# Design review: a minibinder for GreA

The target was transcription elongation factor GreA from Trueperaceae.

Target sequence: MSKEPIQMTARGLEKLKEELRYLKEDKRQELADYMGAALADGDLRESAAYDEARLLQSANEARIADLEELVHRAVVVEHEDGGEAVARLGASLTLRSQDGENVVFHLVGTHEADILEGRVSDESPLGRSLVGRRVGDDVTVQMPVGAAVYRVVAVTFD

Starting binder sequence: SNEGGELTEEEIALSYRYFRQIVELLRGLSEKERYRIVKRFLERRGEGPKIFAYVYFAVEDYYNR

Predicted structure:
């Protein structure tokens, strides 16, 4: 079975490591304290609370394992300094709608994505439509009422 | 209304608030129905194409995971 690298930004990897540290160093103790309190309360709710704590602990350990795998497989993508900016992971694109409004999307790895903060996975439908674009390109996004066309007006790397 | 179209912190907070208010009301609806409702919801609140883009794409990402 292939163990393919997972591409992400440097910021994205640091965020994963911060989450991993929190889950291992803080959350584990928080859950252990919850379980201890549930056991000390010696009534019917103790049994249900203990079962809930065990489920949360199991979920926490599963998340830790997932993050450890992600961090292990992570490859930070760096761009070469050049005059031609082509959108790829790590790029910020400024798109102009037909109404003249600018919107900015940051292409990131799937595990860093949050569209409400402007971060779009390069593996999402929207992100895939942005990869490979350069200033002057039109990006067509299919919407239920028809195609929306955005003009790429800037591609930058931070 | 910023110089490069980058989301301000106020716009991020606003987009999150709108998303949270509407996303669960769209459960079970078709993509066309979700589009129509999100658009009307934001228009009634005076929002333009910028906020619409972020909220709508976030809704579709939520339902097409």
């Amino acid at each position: 079975m292939s163990k393919e690298p997972i591409q992400m930004t440097a910021r994205g990897l640091e965020k994963l490591k911060e989450e991993l540290r929190y889950l291992k160093e803080d959350k584990r103790q928080e859950l252990a304290d919850y379980m201890g309190a549930a056991l000390a309360d010696g009534d019917l709710r103790e049994s249900a609370a203990y079962d809930e704590a065990r489920l949360l602990q199991s979920a926490n350990e599963a998340r830790i394992a997932d993050l450890e795998e992600l961090v292990h497989r992570a490859v930070v993508v760096e761009h070469e300094d050049g005059g031609e900016a082509v959108a790829r992971l790590g790029a910020s694109l400024t798109l102009r709608s037909q109404d003249g409004e600018n919107v900015v999307f940051h292409l990131v790895g799937t595990h860093e994505a949050d569209i409400l903060e402007g971060r779009v996975s390069d593996e999402s439908p929207l992100g895939r439509s942005l990869v490979g674009r350069r200033v002057g390109d039109d990006v067509t996004v299919q919407m239920p009422v028809g195609a929306a066309v955005y003009r790429v007006v800037a591609v930058t790397f931070d | 209304s910023n110089e490069g179209g980058e989301l301000t912190e106020e716009e991020i907070a606003l987009s999150y608030r709108y998303f949270r208010q509407i996303v669960e009301l769209l459960r079970g609806l078709s993509e066309k129905e979700r589009y129509r409702i999100v658009k009307r919801f934001l228009e009634r609140r005076g929002e333009g194409p910028k906020i619409f883009a972020y909220v709508y794409f976030a809704v579709e990402d939520y339902y097409n995971r």

All structures and binding changes described here were predicted by computation, and none was checked by experiment.

## The binder's aromatic contacts

Round 1 changed F to K at position 19, E to W at 31 and Y to R at 54. Swapped into the starting design, these edits severely impaired predicted binding, and no reliable complex emerged. Binder F19 had rested against target L116, while Y54 had covered target V103, F105 and G118 and hydrogen-bonded to the V104 backbone. Placing charges on these nonpolar surfaces was probably costly.

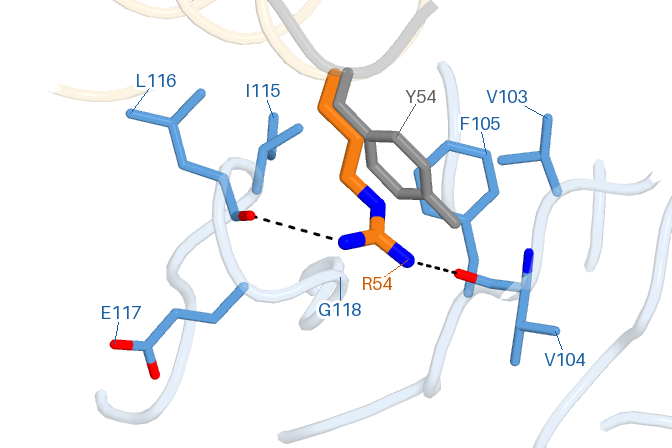
Y to R at position 54 is shown near target V103, F105 and G118, with the old side chain gray, the new one orange and target residues blue. These views use one predicted model apiece and draw its polar contacts as dashes; the description keeps to bonds found in a majority of the models.

Round 2 changed I to V at position 12, Y to W at 54 and F to W at 57. This variant was a far weaker predicted binder than the working design and could not be placed with confidence. Binder F57 had sat among target F105, I115, L126, V141 and M143, where two enlarged rings may not have fitted.

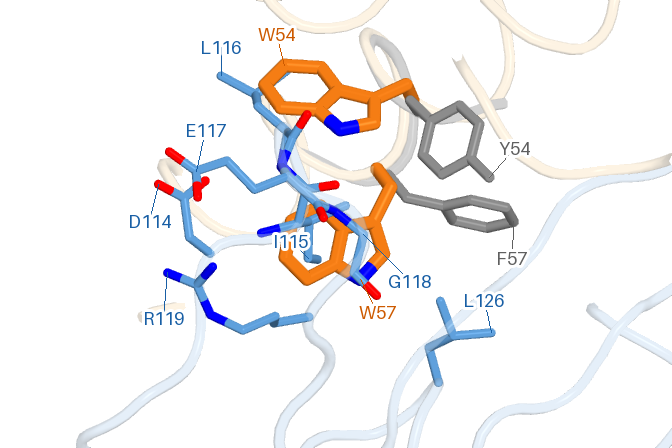
F to W at position 57 and Y to W at 54 are overlaid on the earlier pose near target I115, G118 and L126.

Round 3 changed Y to V at position 16, E to Y at 31 and Y to W at 35. These edits were predicted to leave a much poorer binder, with no dependable pose. Valine could not supply the hydrogen bonds from binder Y16 to target D114 and E117, although the other edits, both facing target P144, may also have mattered.

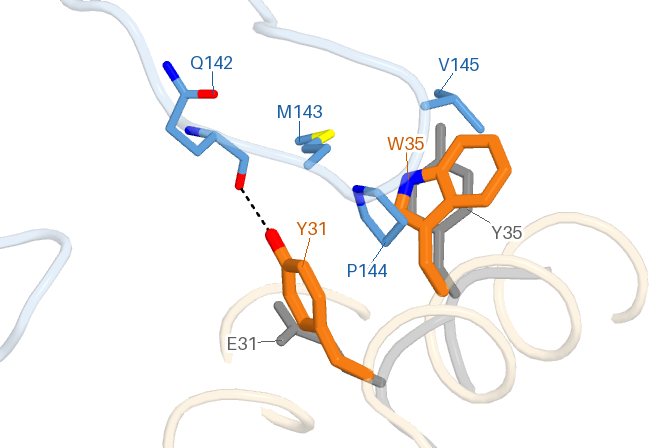
Y to W at position 35 and E to Y at 31 appear beside target M143, P144 and V145.

Round 4 changed L to P at position 7, Y to T at 35 and P to N at 49. Predicted binding strength shrank sharply, and the binder's placement became uncertain. Binder Y35 had lain across target M143, P144 and V145, a span threonine probably could not cover. The other edits replaced residues touching target E117, D99 and E101.

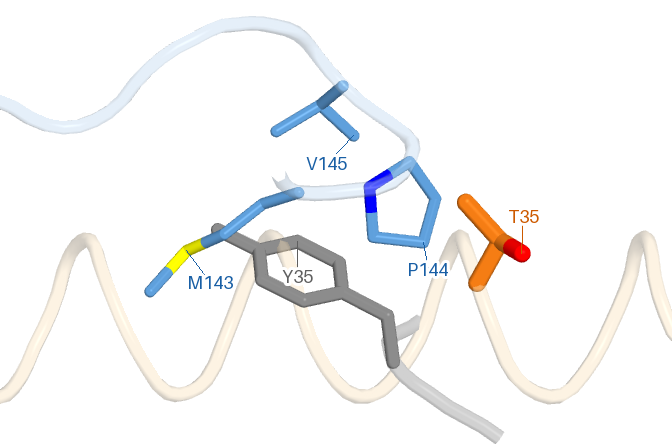
Y to T at position 35 is overlaid on the earlier pose beside target M143, P144 and V145.

## The acidic patch and the hydrophobic face

Round 5 changed G to N at position 4 and Y to K at 16. Swapped into the working design, the pair boosted predicted binding and was carried forward. Binder K16 replaced tyrosine's hydrogen bonds with salt bridges to target D114 and E117 while still lying against L116. Position 4 remained marginal, so charge pairing was the likelier explanation, though it was not isolated.

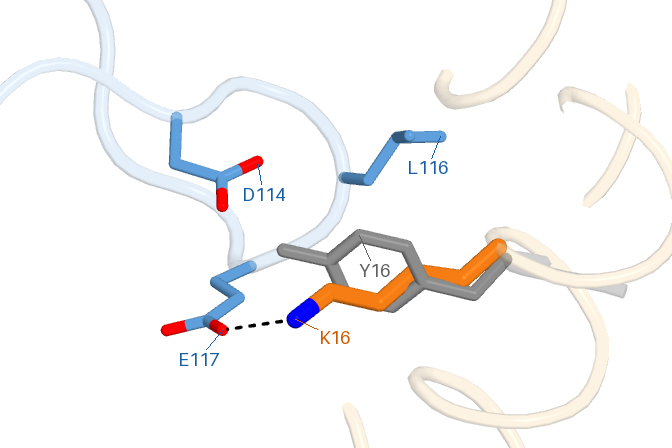
Y to K at position 16 is shown with target D114, L116 and E117.

Round 6 changed F to L at position 57. The variant was a weaker predicted binder than the working design. The smaller leucine only grazed target F105, I115, L126 and V141 and no longer reached M143, suggesting that it underfilled the site in this background.

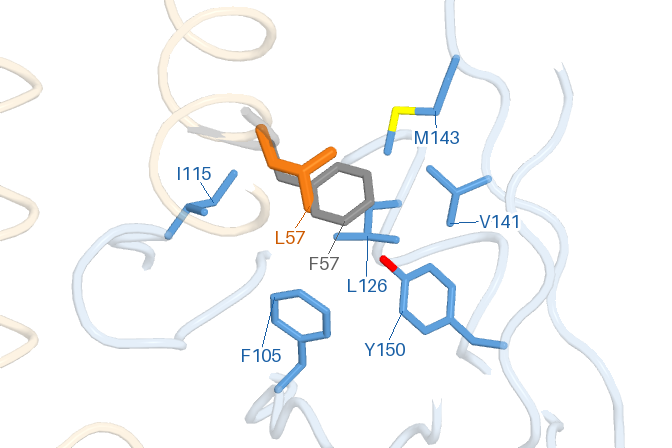
F to L at position 57 is shown among target F105, I115, L126, V141 and M143.

Round 7 changed A to I at position 53. This was predicted to make a better binder, and the edit was kept. Alanine had scarcely reached the target, whereas isoleucine settled against its F105 and Y150, plausibly filling a hydrophobic gap. Binder F57 gave up its own contact with F105, and binder G5 gained a backbone hydrogen bond to target V104.

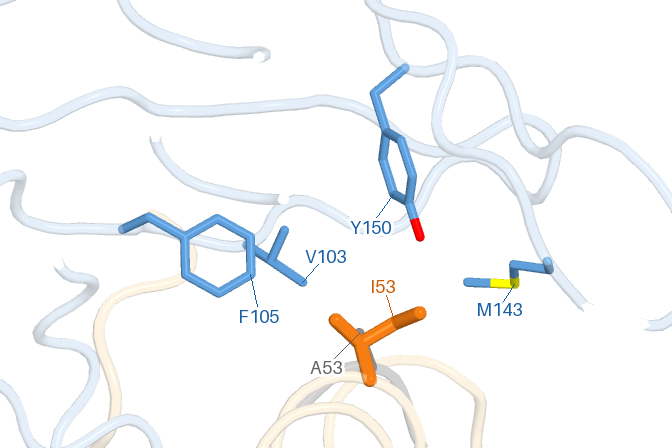
A to I at position 53 appears beside target V103, F105 and Y150.

## The rim of the interface

Round 8 changed E to D at position 31, K to T at 32 and P to K at 49. Predicted binding strength persisted at about the same level, and the edits were not kept. Binder K49 formed a salt bridge with target D99, while the shorter D31 and T32 drew back from target P144. The effects may have cancelled, or each may have been small.

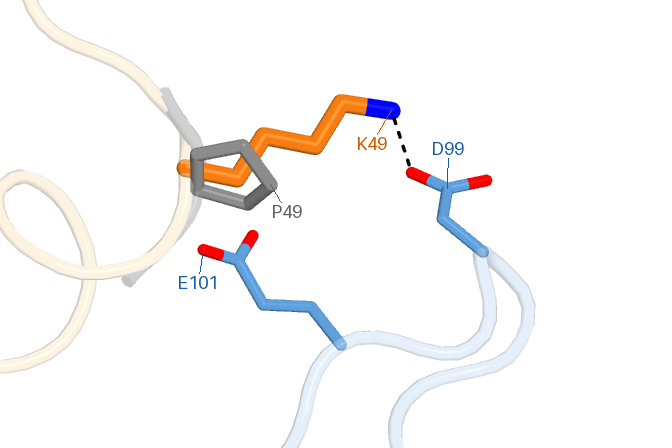
P to K at position 49 is shown near target D99 and E101.

Round 9 changed N to T at position 4, G to Y at 5 and E to Y at 31. Together they hardly altered predicted binding and were set aside. Binder T4 drifted from the target, and Y5 traded the backbone bond to target V104 for contact with N102. Binder Y31 added contact with target M143 and a hydrogen bond to the Q142 backbone, without net benefit.

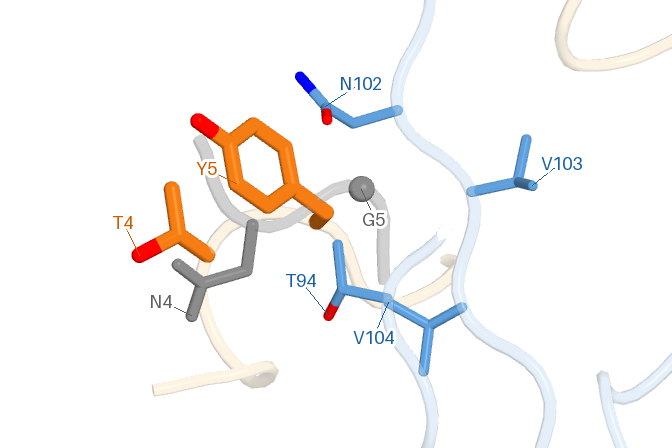
G to Y at position 5 and N to T at 4 appear near target T94, N102 and V104.

Round 10 changed E to D at position 6. The variant was essentially no different from the working design in predicted binding and was not adopted. Either acid touched target V104 and hydrogen-bonded to H106, and losing the neighbouring backbone bond from binder G5 had no evident cost.

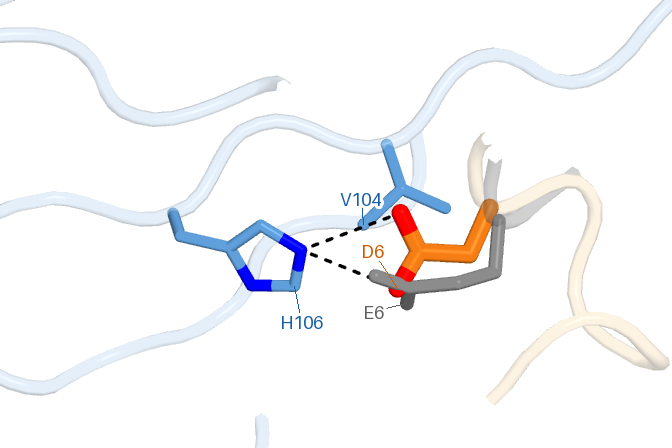
E to D at position 6 is shown with target V104 and H106.

## The target's helix and adjoining strand

Round 11 changed K to L at position 16 and F to I at 19. The pair was predicted to leave a poorer binder. Both new residues touched target L116, but the salt bridge to target E117 vanished, as did the contacts that binder L7 and I12 made with it. Extra nonpolar contact with L116 apparently could not compensate.

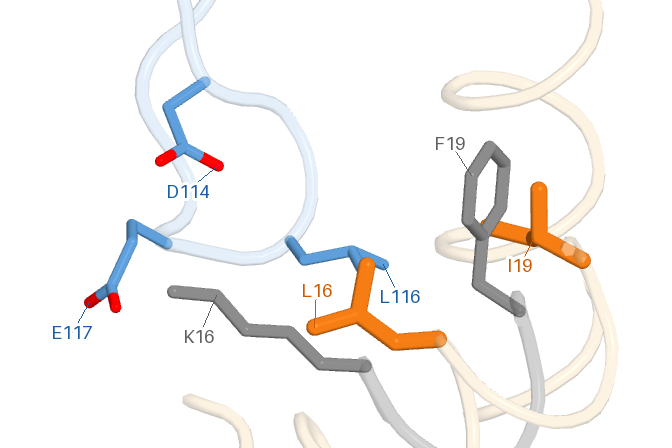
K to L at position 16 and F to I at 19 appear beside target D114, L116 and E117.

Round 12 changed E to K at position 6, K to M at 32 and I to N at 53. Predicted binding strength fell steeply, leaving no trustworthy pose. The edits replaced the binder's hydrogen-bond partner for target H106 and put a polar amide where isoleucine had met target F105 and Y150. Either could have contributed.

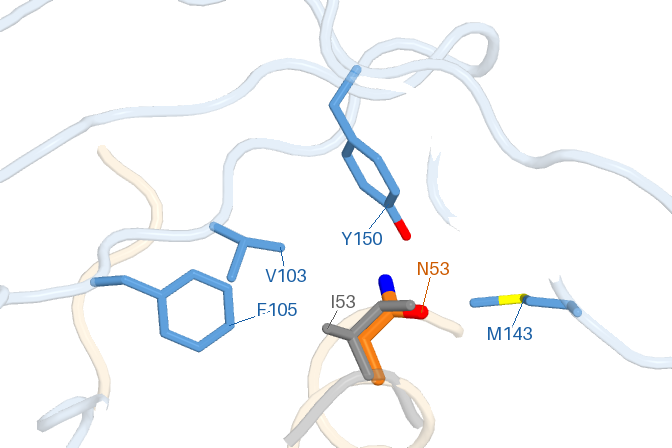
I to N at position 53 is shown near target V103, F105 and Y150.

Round 13 changed L to E at position 7, A to L at 58 and D to E at 61. Swapped in, they greatly impaired predicted binding, and the complex could not be modelled reliably. Binder A58 had sat close against target I115 and L116, where leucine may have been too bulky. An acid at binder position 7 may also have repelled target E117.

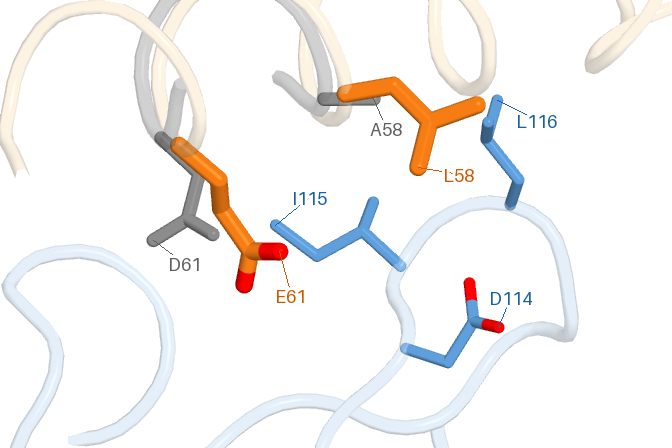
A to L at position 58 and D to E at 61 are overlaid on the earlier pose near target I115 and L116.

## Across the binder's helices

Round 14 changed S to N at position 15, R to Y at 36 and F to L at 57. This variant was a stronger predicted binder and became the working design. Binder N15 hydrogen-bonded to the backbone of target L116, and Y36 reached target V145, which arginine had not engaged. Binder L57, unfavorable in round 6, now took over contact with target F105 from I53.

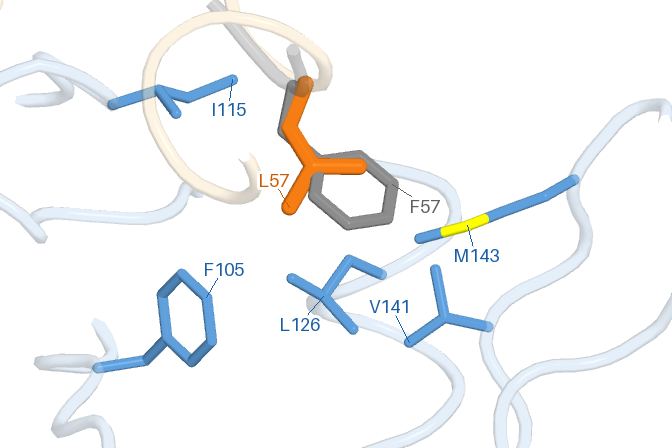
F to L at position 57 appears among target F105, I115, L126, V141 and M143.

Round 15 changed I to T at position 12, Q to E at 21 and I to R at 37. These were predicted to make a better binder and were retained. Binder T12 touched target E117 as isoleucine had, and positions 21 and 37 stayed clear of the target. The contacts did not explain the gain.

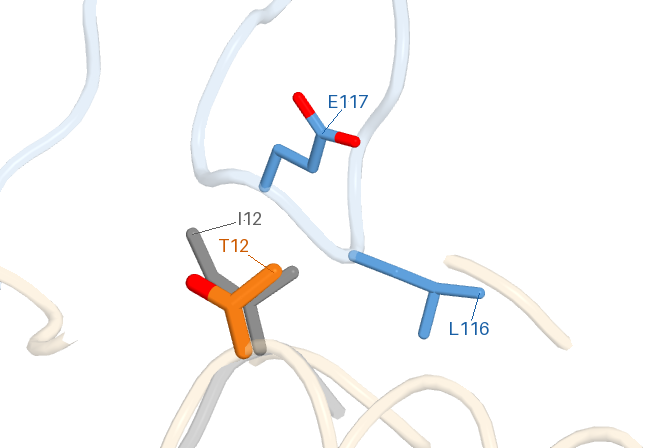
I to T at position 12 is shown beside target L116 and E117.

## The binder's third helix and N-terminal loop

Round 16 changed L back to F at position 57. Predicted binding strength shrank, so leucine stayed. Phenylalanine regained target L126, V141 and M143 but lost F105. Set against round 6, this showed that the preferred residue depended on the rest of the binder, perhaps because intervening edits such as I53 had changed the fit.

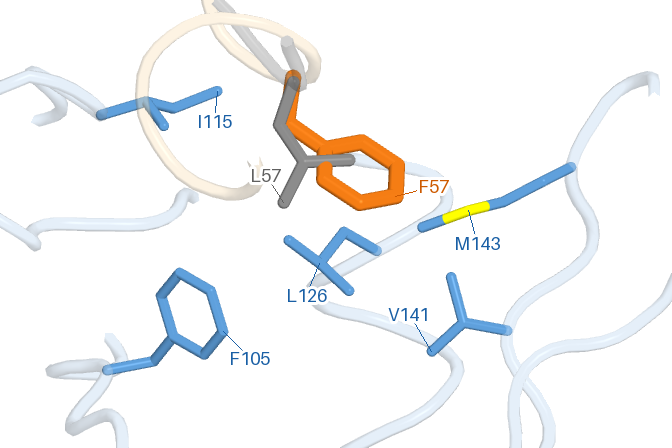
L to F at position 57 is shown among target F105, I115, L126, V141 and M143.

Round 17 changed L to D at position 57. In the working design, this edit badly impaired predicted binding. Aspartate only brushed target F105, I115 and L126, probably giving up hydrophobic contact while leaving a charge in nonpolar surroundings.

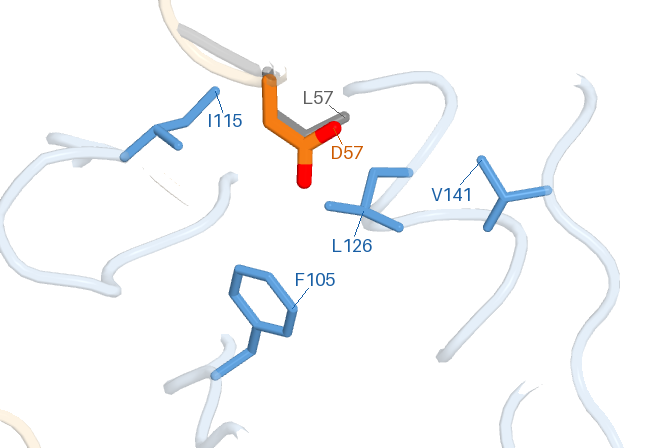
L to D at position 57 appears near target F105, I115 and L126.

Round 18 changed N to S at position 4. The variant was about level with the working design in predicted binding and was not kept. Both residues merely skimmed target T94, N102 and V104. New backbone hydrogen bonds from binder E3 and G5 brought no clear advantage.

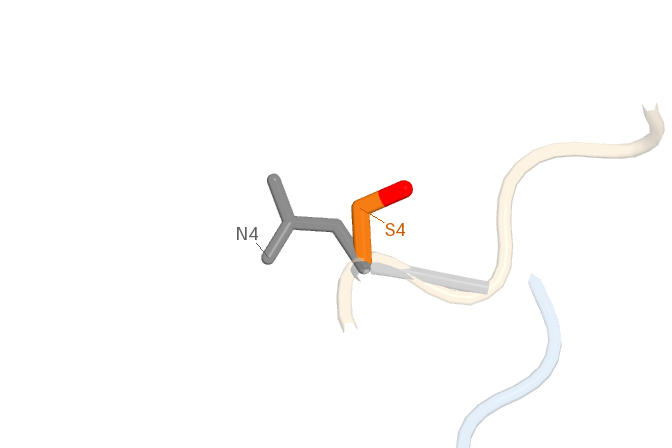
N to S at position 4 is shown with no target residue close enough to draw.

Round 19 changed N to G at position 4 and I to P at 53. The pair was predicted to leave a far poorer binder. Binder P53 touched target V103, but Y35 lost target M143 and K50 lost V103. Since I53 had by then been making only light contact, proline distorting the third helix was a plausible cause, though it was not tested alone.

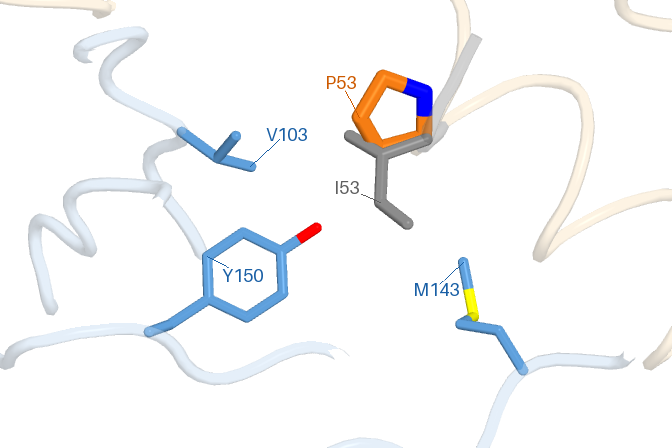
I to P at position 53 appears near target V103, M143 and Y150.

## What the target wants from a binder

The best design came from round 15, with a confidently modelled interface and far stronger predicted binding than the start. It carried the edits from rounds 5, 7, 14 and 15.

Final binder sequence: SNENGELTEEETALNKRYFREIVELLRGLSEKERYYRVKRFLERRGEGPKIFIYVYLAVEDYYNR

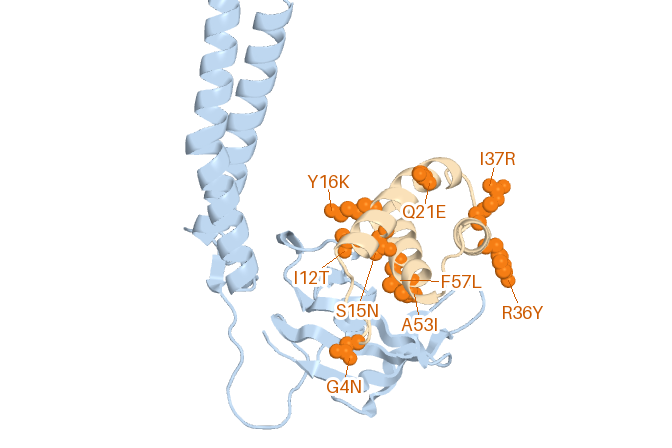
The final complex shows the target in pale blue, the binder in pale orange and side chains changed from the start as orange spheres.

The predictions favored nonpolar binder residues against the target's V103, F105 and I115: I53, Y54 with its hydrogen bond to the V104 backbone, a small A58, and leucine or phenylalanine at 57 depending on the background. Around target D114, L116 and E117, they favored a positive K16, supported by N15 and F19. Binder Y35 and Y36 covered the target's M143 to V145 loop, and either acid at position 6 served target H106. Several of these preferences rested on grouped edits.

The predictions argued clearly against aspartate at 57 and, less directly, against asparagine or proline at 53, extra bulk at 54, 57 or 58, replacing Y35, and losing the charge at 16. Binder positions 4, 5, 31, 32 and 49 tolerated some changes, but added contacts at that rim brought no predicted gain.